# Varying an antibody Fv against NrdH-redoxin

The target was NrdH-redoxin from an Actinomycetes bacterium.

Target sequence: MTAVTYYGAEWCSDCRRSKKLMDTLGVAYLEQNVEESAELAAKAEAIAGRKNIPVIVFEDGVHLVEPSDADLYAELKIRGLAT

Starting heavy (HC) and light (LC) chains, each numbered sequentially: VH: QVQLVQSGAEVKKPGSSVKVSCKASGGTYNNYAIGWVRQAPGQGLEWVGSVVRLLGILNYARKFQGRVTITADKSSNIAYMELTSLRFEDTAVYYCARSEKNSNRKRSRSTPGEFQVWGQGTTVTVSS VL: QSALTQPPSASGSPGQSVTISCTGTYNDVGRLNYVSWYQQHAGKVPKLMIFEASKRPSGVPDRFSGSKSGNTASLTVSGLQAEDEADYYCSSYAPKLRTQVFGGGTKLTVL

Modelled complex:
């Protein structure tokens, strides 16, 4: 399993922004498209406590909901996942 | 108004085990972290470990690995910490604490190590 | 022995400001990534005063402030009051090591 799990959707501009940042940084992640499954959408909502996406989850159980690029980058750096 | 209520004080012999419970009341969130922190008499705070309740993700302080088991019942709001092979130096107050916050902010980050709500503490005395 | 070093004591007179330091002393465990500060009155449970180095939970007075520079975090208590007399602990979480650590604590005395 990768160190990062990403819950998002292609229609969601915040999701595409966060995905692009991770792609640009070369960060591996497991993509969970919430449009493909009601179960995935329910899991993302349960993790976040609300319907907002993207939801980005790390191996220690820390998650981000709709992070800015600055906040996502900072989190990735702290974890040694980006430089 | 979330509250954490812990099980009562325990007197234990060296070499035995103790299991402390922590029940959350008034809470509506499923994905919060429960951390366990102890404090020996006259000493500072010491982190034991945590569980991210919904995800079941466990983190233990290396000092306690092999002797501690933290669990959370998925169907209830109860978490447990069990410490085995008890020693005199394990005499302490054991706290459970919850770090998760509800936020309406557009951007948020979960805070598994930032303990907002604390249980009343469970005194564990290891005495022969 | 903690990876976070705090002075064992601090003091100030009513109305003054007091700053308590918290310095990382070891590798990744001692890094100040997610710094929190806790207040503990004698015989009471700890109370979260600062999280993420500088943020205050609801209900914490703005005379409590936190900052971080390099590998040192600081808690500043301004307008010091008698009820501020307590033990203060810094804490840091190291996501890479999945480990949390507390500093040794600082006893704040109000003179």
């Amino acid at each position: 399993m990768t160190a990062v799990t990403y819950y998002g959707a292609e229609w969601c501009s915040d999701c595409r922004r966060s995905k692009k940042l991770m792609d640009t940084l070369g960060v591996a992640y497991l993509e969970q498209n919430v449009e493909e499954s009601a179960e995935l959408a329910a899991k993302a909502e349960a993790i976040a406590g609300r319907k907002n996406i993207p939801v980005i989850v790390f191996e220690d159980g820390v998650h981000l909901v709709e992070p800015s690029d600055a906040d996502l980058y900072a989190e990735l750096k702290i974890r040694g996942l980006a430089t | 108004q979330v509250q954490l209520v812990q099980s009562g004080a325990e007197v234990k012999k060296p070499g035995s085990s103790v299991k402390v419970s922590c029940k959350a009341s008034g809470g509506t969130y499923n994905n919060y972290a429960i951390g366990w922190v102890r404090q020996a008499p006259g000493q500072g705070l010491e982190w034991v470990g945590s569980v991210v309740r919904l995800l079941g993700i466990l983190n233990y302080a290396r000092k306690f690995q092999g002797r501690v088991t933290i669990t959370a019942d998925k169907s209830s709001n109860i978490a447990y910490m069990e410490l085995t092979s008890l020693r005199f130096e394990d005499t302490a107050v054991y706290y459970c604490a919850r770090s998760e916050k509800n936020s309406n902010r557009k951007r948020s980050r979960s805070t598994p190590g930032e303990f907002q709500v604390w249980g009343q503490g469970t005194t564990v005395t290891v005495s022969s | 022995q903690s990876a976070l070093t705090q002075p064992p004591s601090a003091s100030g007179s009513p109305g003054q400001s007091v700053t308590i330091s918290c310095t990382g002393t070891y590798n990744d465990v001692g890094r100040l990534n997610y710094v929190s500060w806790y207040q503990q009155h004698a015989g009471k449970v700890p109370k979260l005063m600062i999280f993420e180095a500088s943020k205050r939970p609801s209900g914490v007075p703005d005379r409590f402030s936190g900052s971080k520079s390099g590998n040192t975090a600081s808690l500043t208590v301004s307008g010091l009051q008698a009820e501020d007399e307590a033990d203060y602990y810094c804490s840091s979480y190291a996501p890479k090591l999945r480990t949390q650590v507390f500093g040794g604590g600082t006893k704040l005395t109000v003179l």

All structures and effects on binding were predicted by computer rather than measured.

## HC R105->K, S110->Y and G113->F

The binder bearing HC R105->K, S110->Y and G113->F was predicted to stick better than the start, and became the working design. In CDR-H3, HC F113 rested against target V62, where glycine had made no steady contact. HC Y110 gave up serine's extra hydrogen bonds to target H63 but kept the backbone pairing and packing. HC K105 preserved a backbone bond to target R50. Added aromatic surface along the target's strand may have helped, though no replacement was isolated.

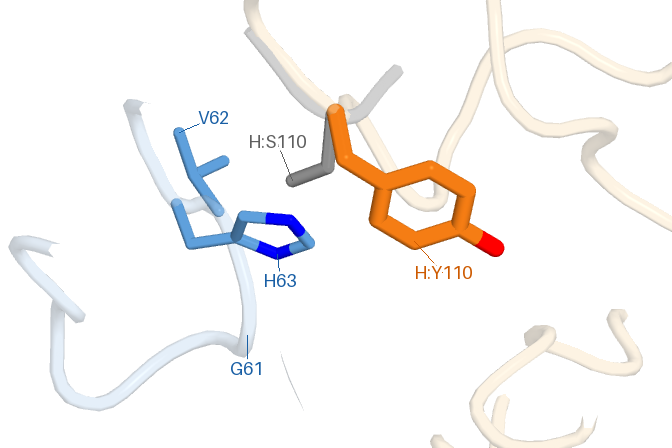
HC S110->Y beside target G61, V62 and H63, with the old side chain gray, the new one orange and the target blue. Here and below, any dashes link polar atoms that lie close in one sampled model; the text counts only contacts that most of the models share.

## HC Y110->H and LC K96->R

HC Y110->H with LC K96->R was a predicted regression from the working design. Histidine added a hydrogen bond to target H63, while in CDR-L3 arginine lay against target R79 as lysine had. The contacts did not explain the decline.

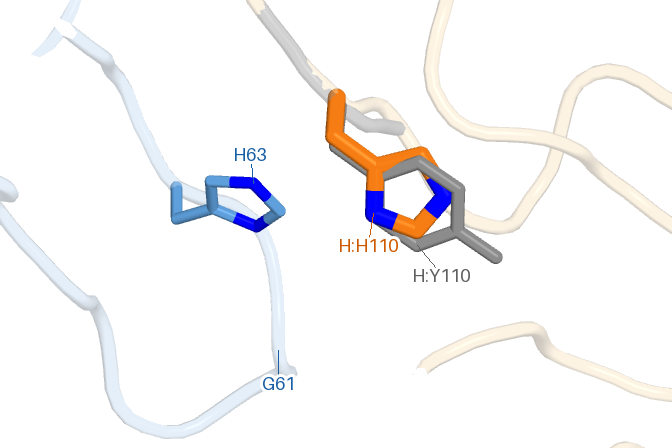
HC Y110->H with target G61 and H63.

## HC S108->K and Y110->Q

The HC S108->K and Y110->Q changes hurt predicted binding. Both positions kept their backbone pairing with the target, and the lysine added a bond to target E66's backbone. However, HC K105 and K106 lost their backbone bonds to target R50, and HC K106 left target E66. A longer, positive side chain may have unsettled this already basic loop.

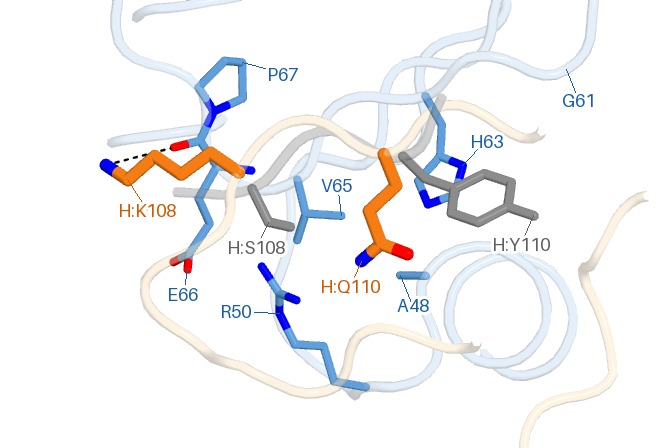
HC S108->K and Y110->Q with target A48, R50, G61, H63, V65, E66 and P67.

## HC K101->P and LC K96->R

Calculations indicated that HC K101->P with LC K96->R was neutral toward complex formation, so neither was kept. CDR-H3 position 101 only grazed target A48 with either side chain, and LC R96 again preserved the contact with target R79.

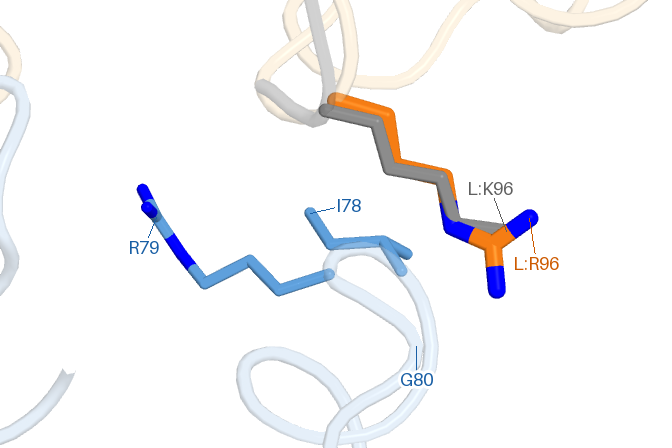
LC K96->R with target I78, R79 and G80.

## HC Y110->L, LC P95->R and LC R98->Y

With HC Y110->L, LC P95->R and LC R98->Y, the binder was predicted to stick far worse than the working design. Leucine kept the contacts with target H63. In CDR-L3, proline had touched target I78 and R79, but arginine reached only the latter, a like charge. LC Y98 still contacted target E59 and D60, without the positive charge that suits those acids. LC Y34 also left target I78, and LC K96 left target R79, suggesting a loosened hold on that helix.

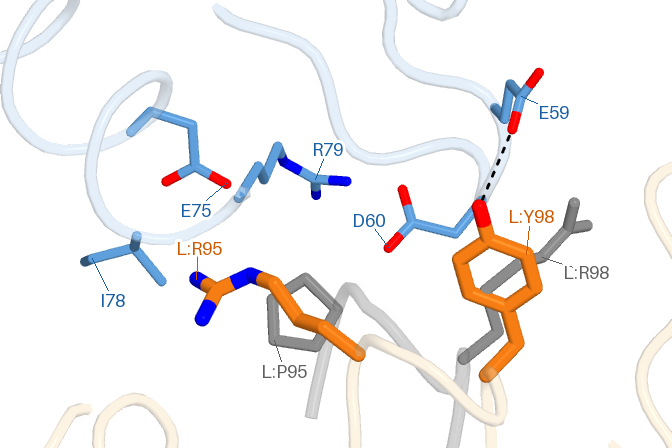
LC P95->R and R98->Y with target E59, D60, E75, I78 and R79.

## HC K101->P and Y110->H

HC K101->P with Y110->H brought no appreciable predicted change, and the working design stayed. HC P101 brushed target H63 instead of A48, and HC H110 kept tyrosine's contacts. Histidine therefore seemed tolerable here, despite the decline when it accompanied LC K96->R.

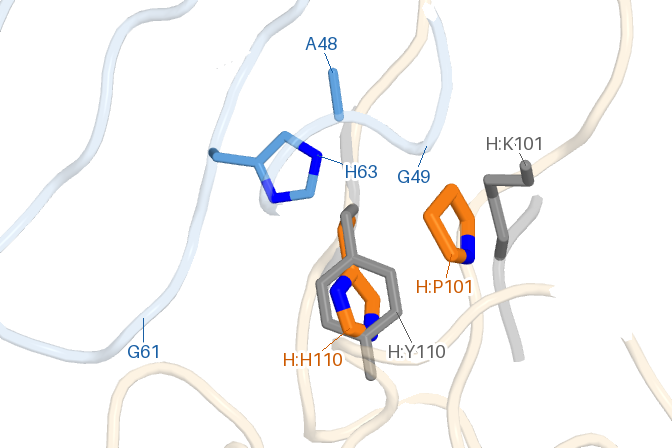
HC Y110->H and K101->P with target A48, G49, G61 and H63.

## HC N104->H and T111->A

The HC N104->H and T111->A changes were neutral for predicted binding and were not retained. Both CDR-H3 positions were peripheral: HC H104 lost a faint touch on target R50, and HC A111 skimmed target V62 as threonine had. HC K106 left target E66 at no evident cost.

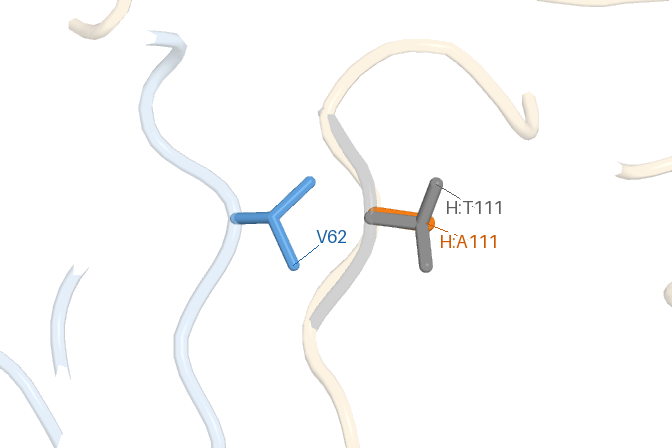
HC T111->A with target V62.

## HC I57->T, HC F113->G and LC K96->R

Calculations indicated that HC I57->T, HC F113->G and LC K96->R together disfavored complex formation. In CDR-H2, threonine contacted target D60 and G61, whereas isoleucine had covered E59 and D60. Glycine surrendered phenylalanine's contact with target V62. LC R96 additionally reached target I78, but that probably could not offset the loss of two hydrophobic side chains.

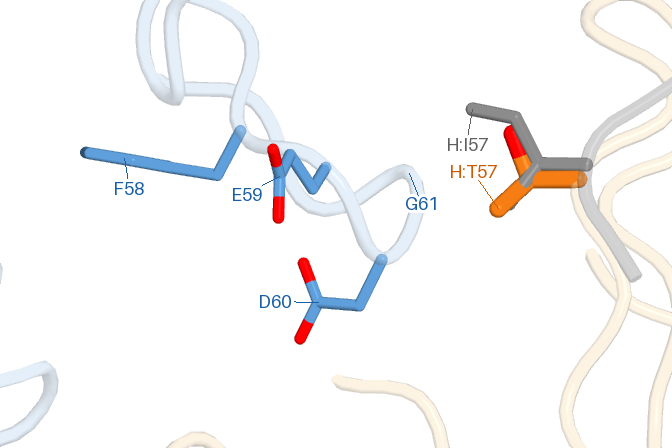
HC I57->T with target F58, E59, D60 and G61.

## HC T111->S and LC Y34->K

The binder bearing HC T111->S and LC Y34->K was predicted to stick better, and became the working design. Serine, like threonine, scarcely met target V62. In CDR-L1, tyrosine had hydrogen-bonded to target E75 and leaned on I78, while lysine only brushed both. Attraction between lysine and the acidic E75 might have contributed, but the contacts alone did not explain the gain.

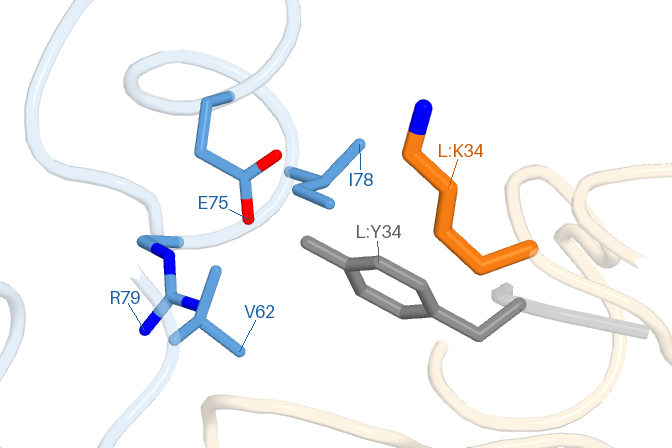
LC Y34->K with target V62, E75, I78 and R79.

## HC R107->G and Y110->L

HC R107->G with Y110->L was a predicted step back from the working design. In CDR-H3, arginine had lain against target S68, whereas glycine only grazed target R50, V65 and E66. Leucine kept the contacts with target H63, and LC K34 formed a salt bridge with target E75. Lost side-chain surface or a floppier loop may have outweighed that addition.

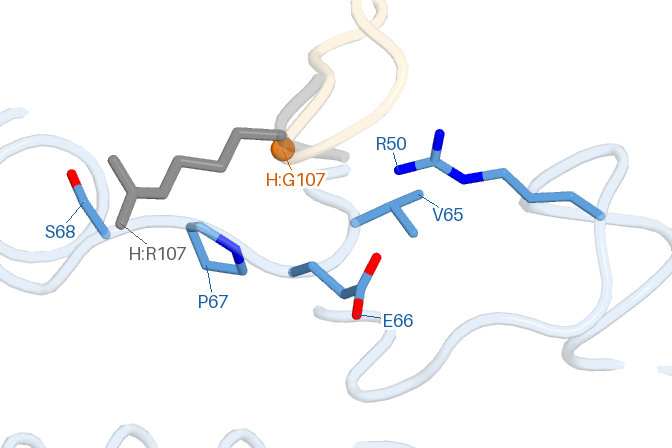
HC R107->G with target R50, V65, E66, P67 and S68.

## HC E100->D and LC N33->D

The HC E100->D and LC N33->D changes helped predicted binding, and both entered the working design. CDR-H3 position 100 had no steady target contact before or after. In CDR-L1, aspartate lost asparagine's contact with target I78, which LC R31 took up. HC N104 also gained a backbone bond to target R50. The benefit may have been indirect, arising from how the loops settled.

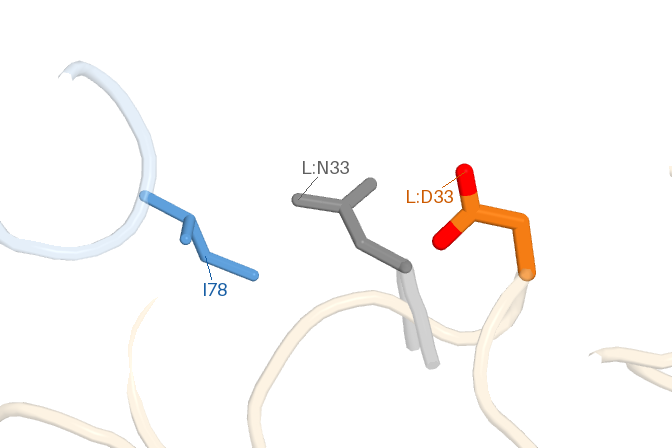
LC N33->D with target I78.

## HC I57->T and Y110->V

Calculations indicated that HC I57->T with Y110->V disfavored complex formation. Valine kept the contacts with target H63. Threonine retained target D60 and G61 but again lost E59, and HC N59 no longer packed against target D60. Both variants with HC T57 declined, hinting that isoleucine covered this target turn better, although it was never replaced alone.

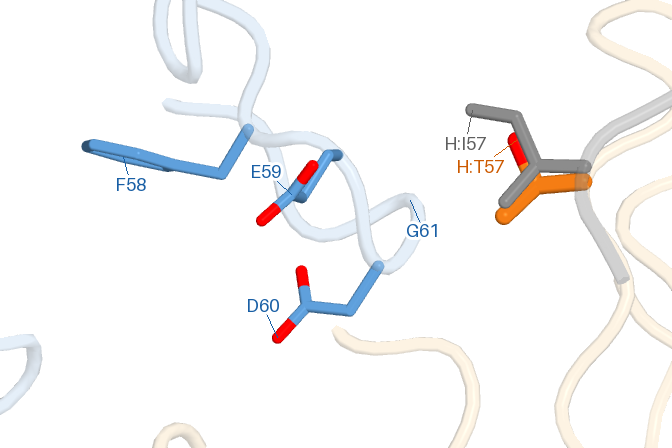
HC I57->T with target F58, E59, D60 and G61.

## HC R107->G and Y110->L on the updated design

This time, the binder bearing HC R107->G and Y110->L was predicted to stick far worse than the working design. Arginine had contacted target S68 and bonded to E66's backbone, despite sitting near the like charge of target R17. Glycine paired its backbone with target V65 and E66, and leucine held on to target H63. But HC K106 lost its bond to target R50 and HC F113 left target D60, suggesting a wider disturbance of CDR-H3.

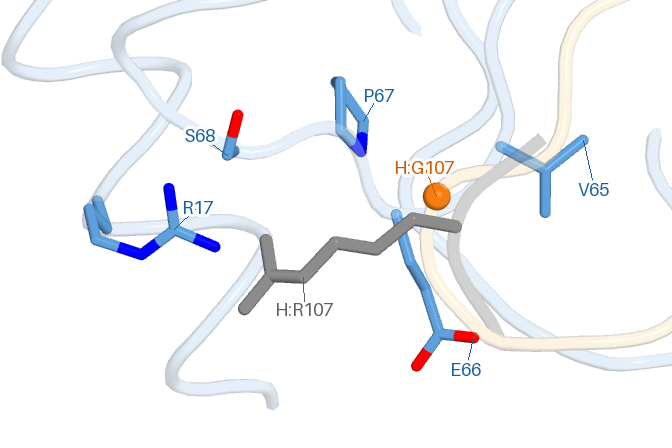
HC R107->G with target R17, V65, E66, P67 and S68.

## HC N31->D and Y110->K

HC N31->D with Y110->K was a large predicted regression. Lysine kept the contacts with target H63, but in CDR-H1 aspartate lost asparagine's contact with target I47. HC Y29 also let go of target I47 and G49, while HC Y32 engaged target G61 and H63. A charge beside the nonpolar I47 may have displaced the loop, though the lysine could share responsibility.

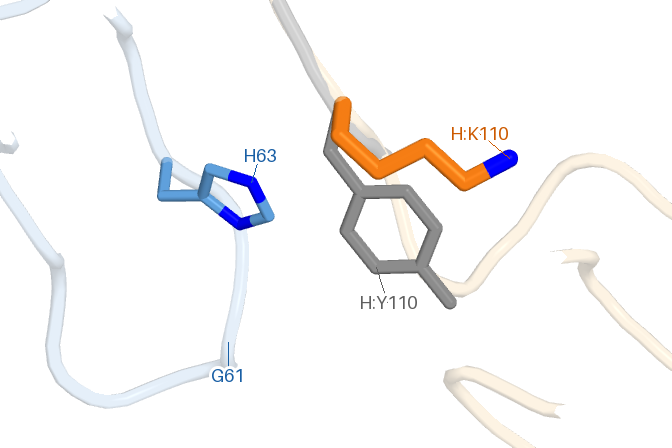
HC Y110->K with target G61 and H63.

## HC L54->H, S108->H and F113->Y

The HC L54->H, S108->H and F113->Y changes sharply hurt predicted binding. In CDR-H2, histidine lost leucine's contact with target A46. HC H108 kept its backbone pairing with target V65 and packed against it, but lacked serine's bond to target R50. HC Y113 traded packing against target D60 for a bond to its backbone. HC Y29 and N31 also left target I47, so a weakened hold on that helix plausibly contributed.

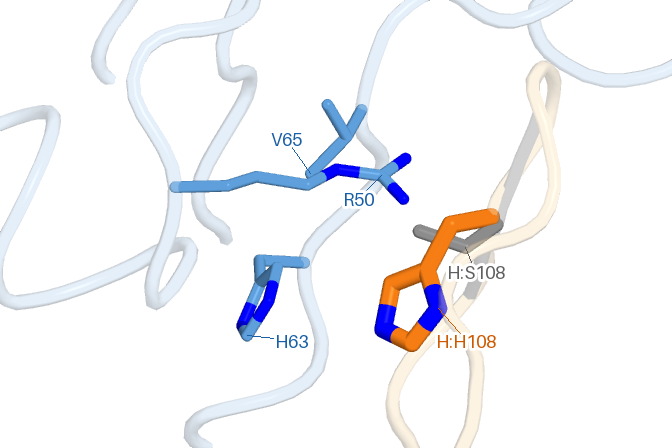
HC S108->H with target R50, H63 and V65.

## The final design

The best design carried HC E100->D, R105->K, S110->Y, T111->S and G113->F, plus LC N33->D and Y34->K. It was predicted to bind far better than the start, with a confidently modelled interface.

Final sequences: VH: QVQLVQSGAEVKKPGSSVKVSCKASGGTYNNYAIGWVRQAPGQGLEWVGSVVRLLGILNYARKFQGRVTITADKSSNIAYMELTSLRFEDTAVYYCARSDKNSNKKRSRYSPFEFQVWGQGTTVTVSS VL: QSALTQPPSASGSPGQSVTISCTGTYNDVGRLDKVSWYQQHAGKVPKLMIFEASKRPSGVPDRFSGSKSGNTASLTVSGLQAEDEADYYCSSYAPKLRTQVFGGGTKLTVL

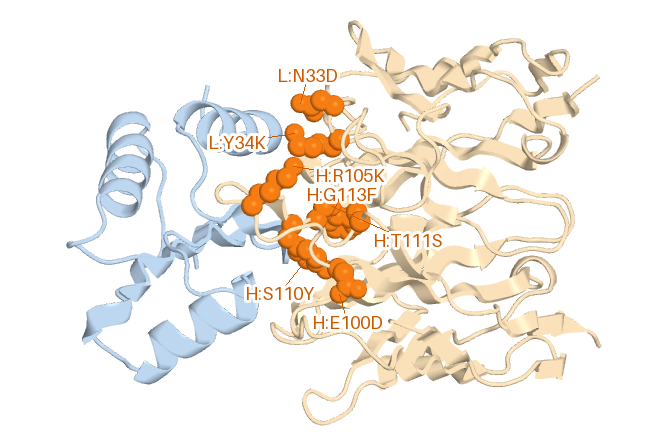
The final complex, with the target pale blue, the binder pale orange and side chains that differ from the start as orange spheres.

## What this target wants

The predictions favored a CDR-H3 laid along the target's strand, with HC 108 and 110 pairing backbones with target V65 and H63, and HC 104–106 offering backbone bonds to target R50. They leaned toward small serine at HC 108, arginine at HC 107 and aromatics at HC 110 and 113. Every side chain tried at HC 110 kept the pairing, but none of tyrosine's substitutes appeared in an improved variant. HC R109 supplied a salt bridge to target E75.

Around this core, the favored design placed HC Y29, N31, L54 and L55 against target A46–G49, and HC I57, LC Y93 and LC R98 at the acidic E59–D60 turn. LC R31, P95 and K96 covered target I78 and R79, with lysine at LC 34 and aspartate at LC 33 as part of the favored combination.

Because replacements always came in groups, these preferences remain inferences. The predictions argued against glycine at HC 107, bulk at HC 108, charge at HC 31 or LC 95, and trading hydrophobic contacts for polar ones, even when new hydrogen bonds appeared.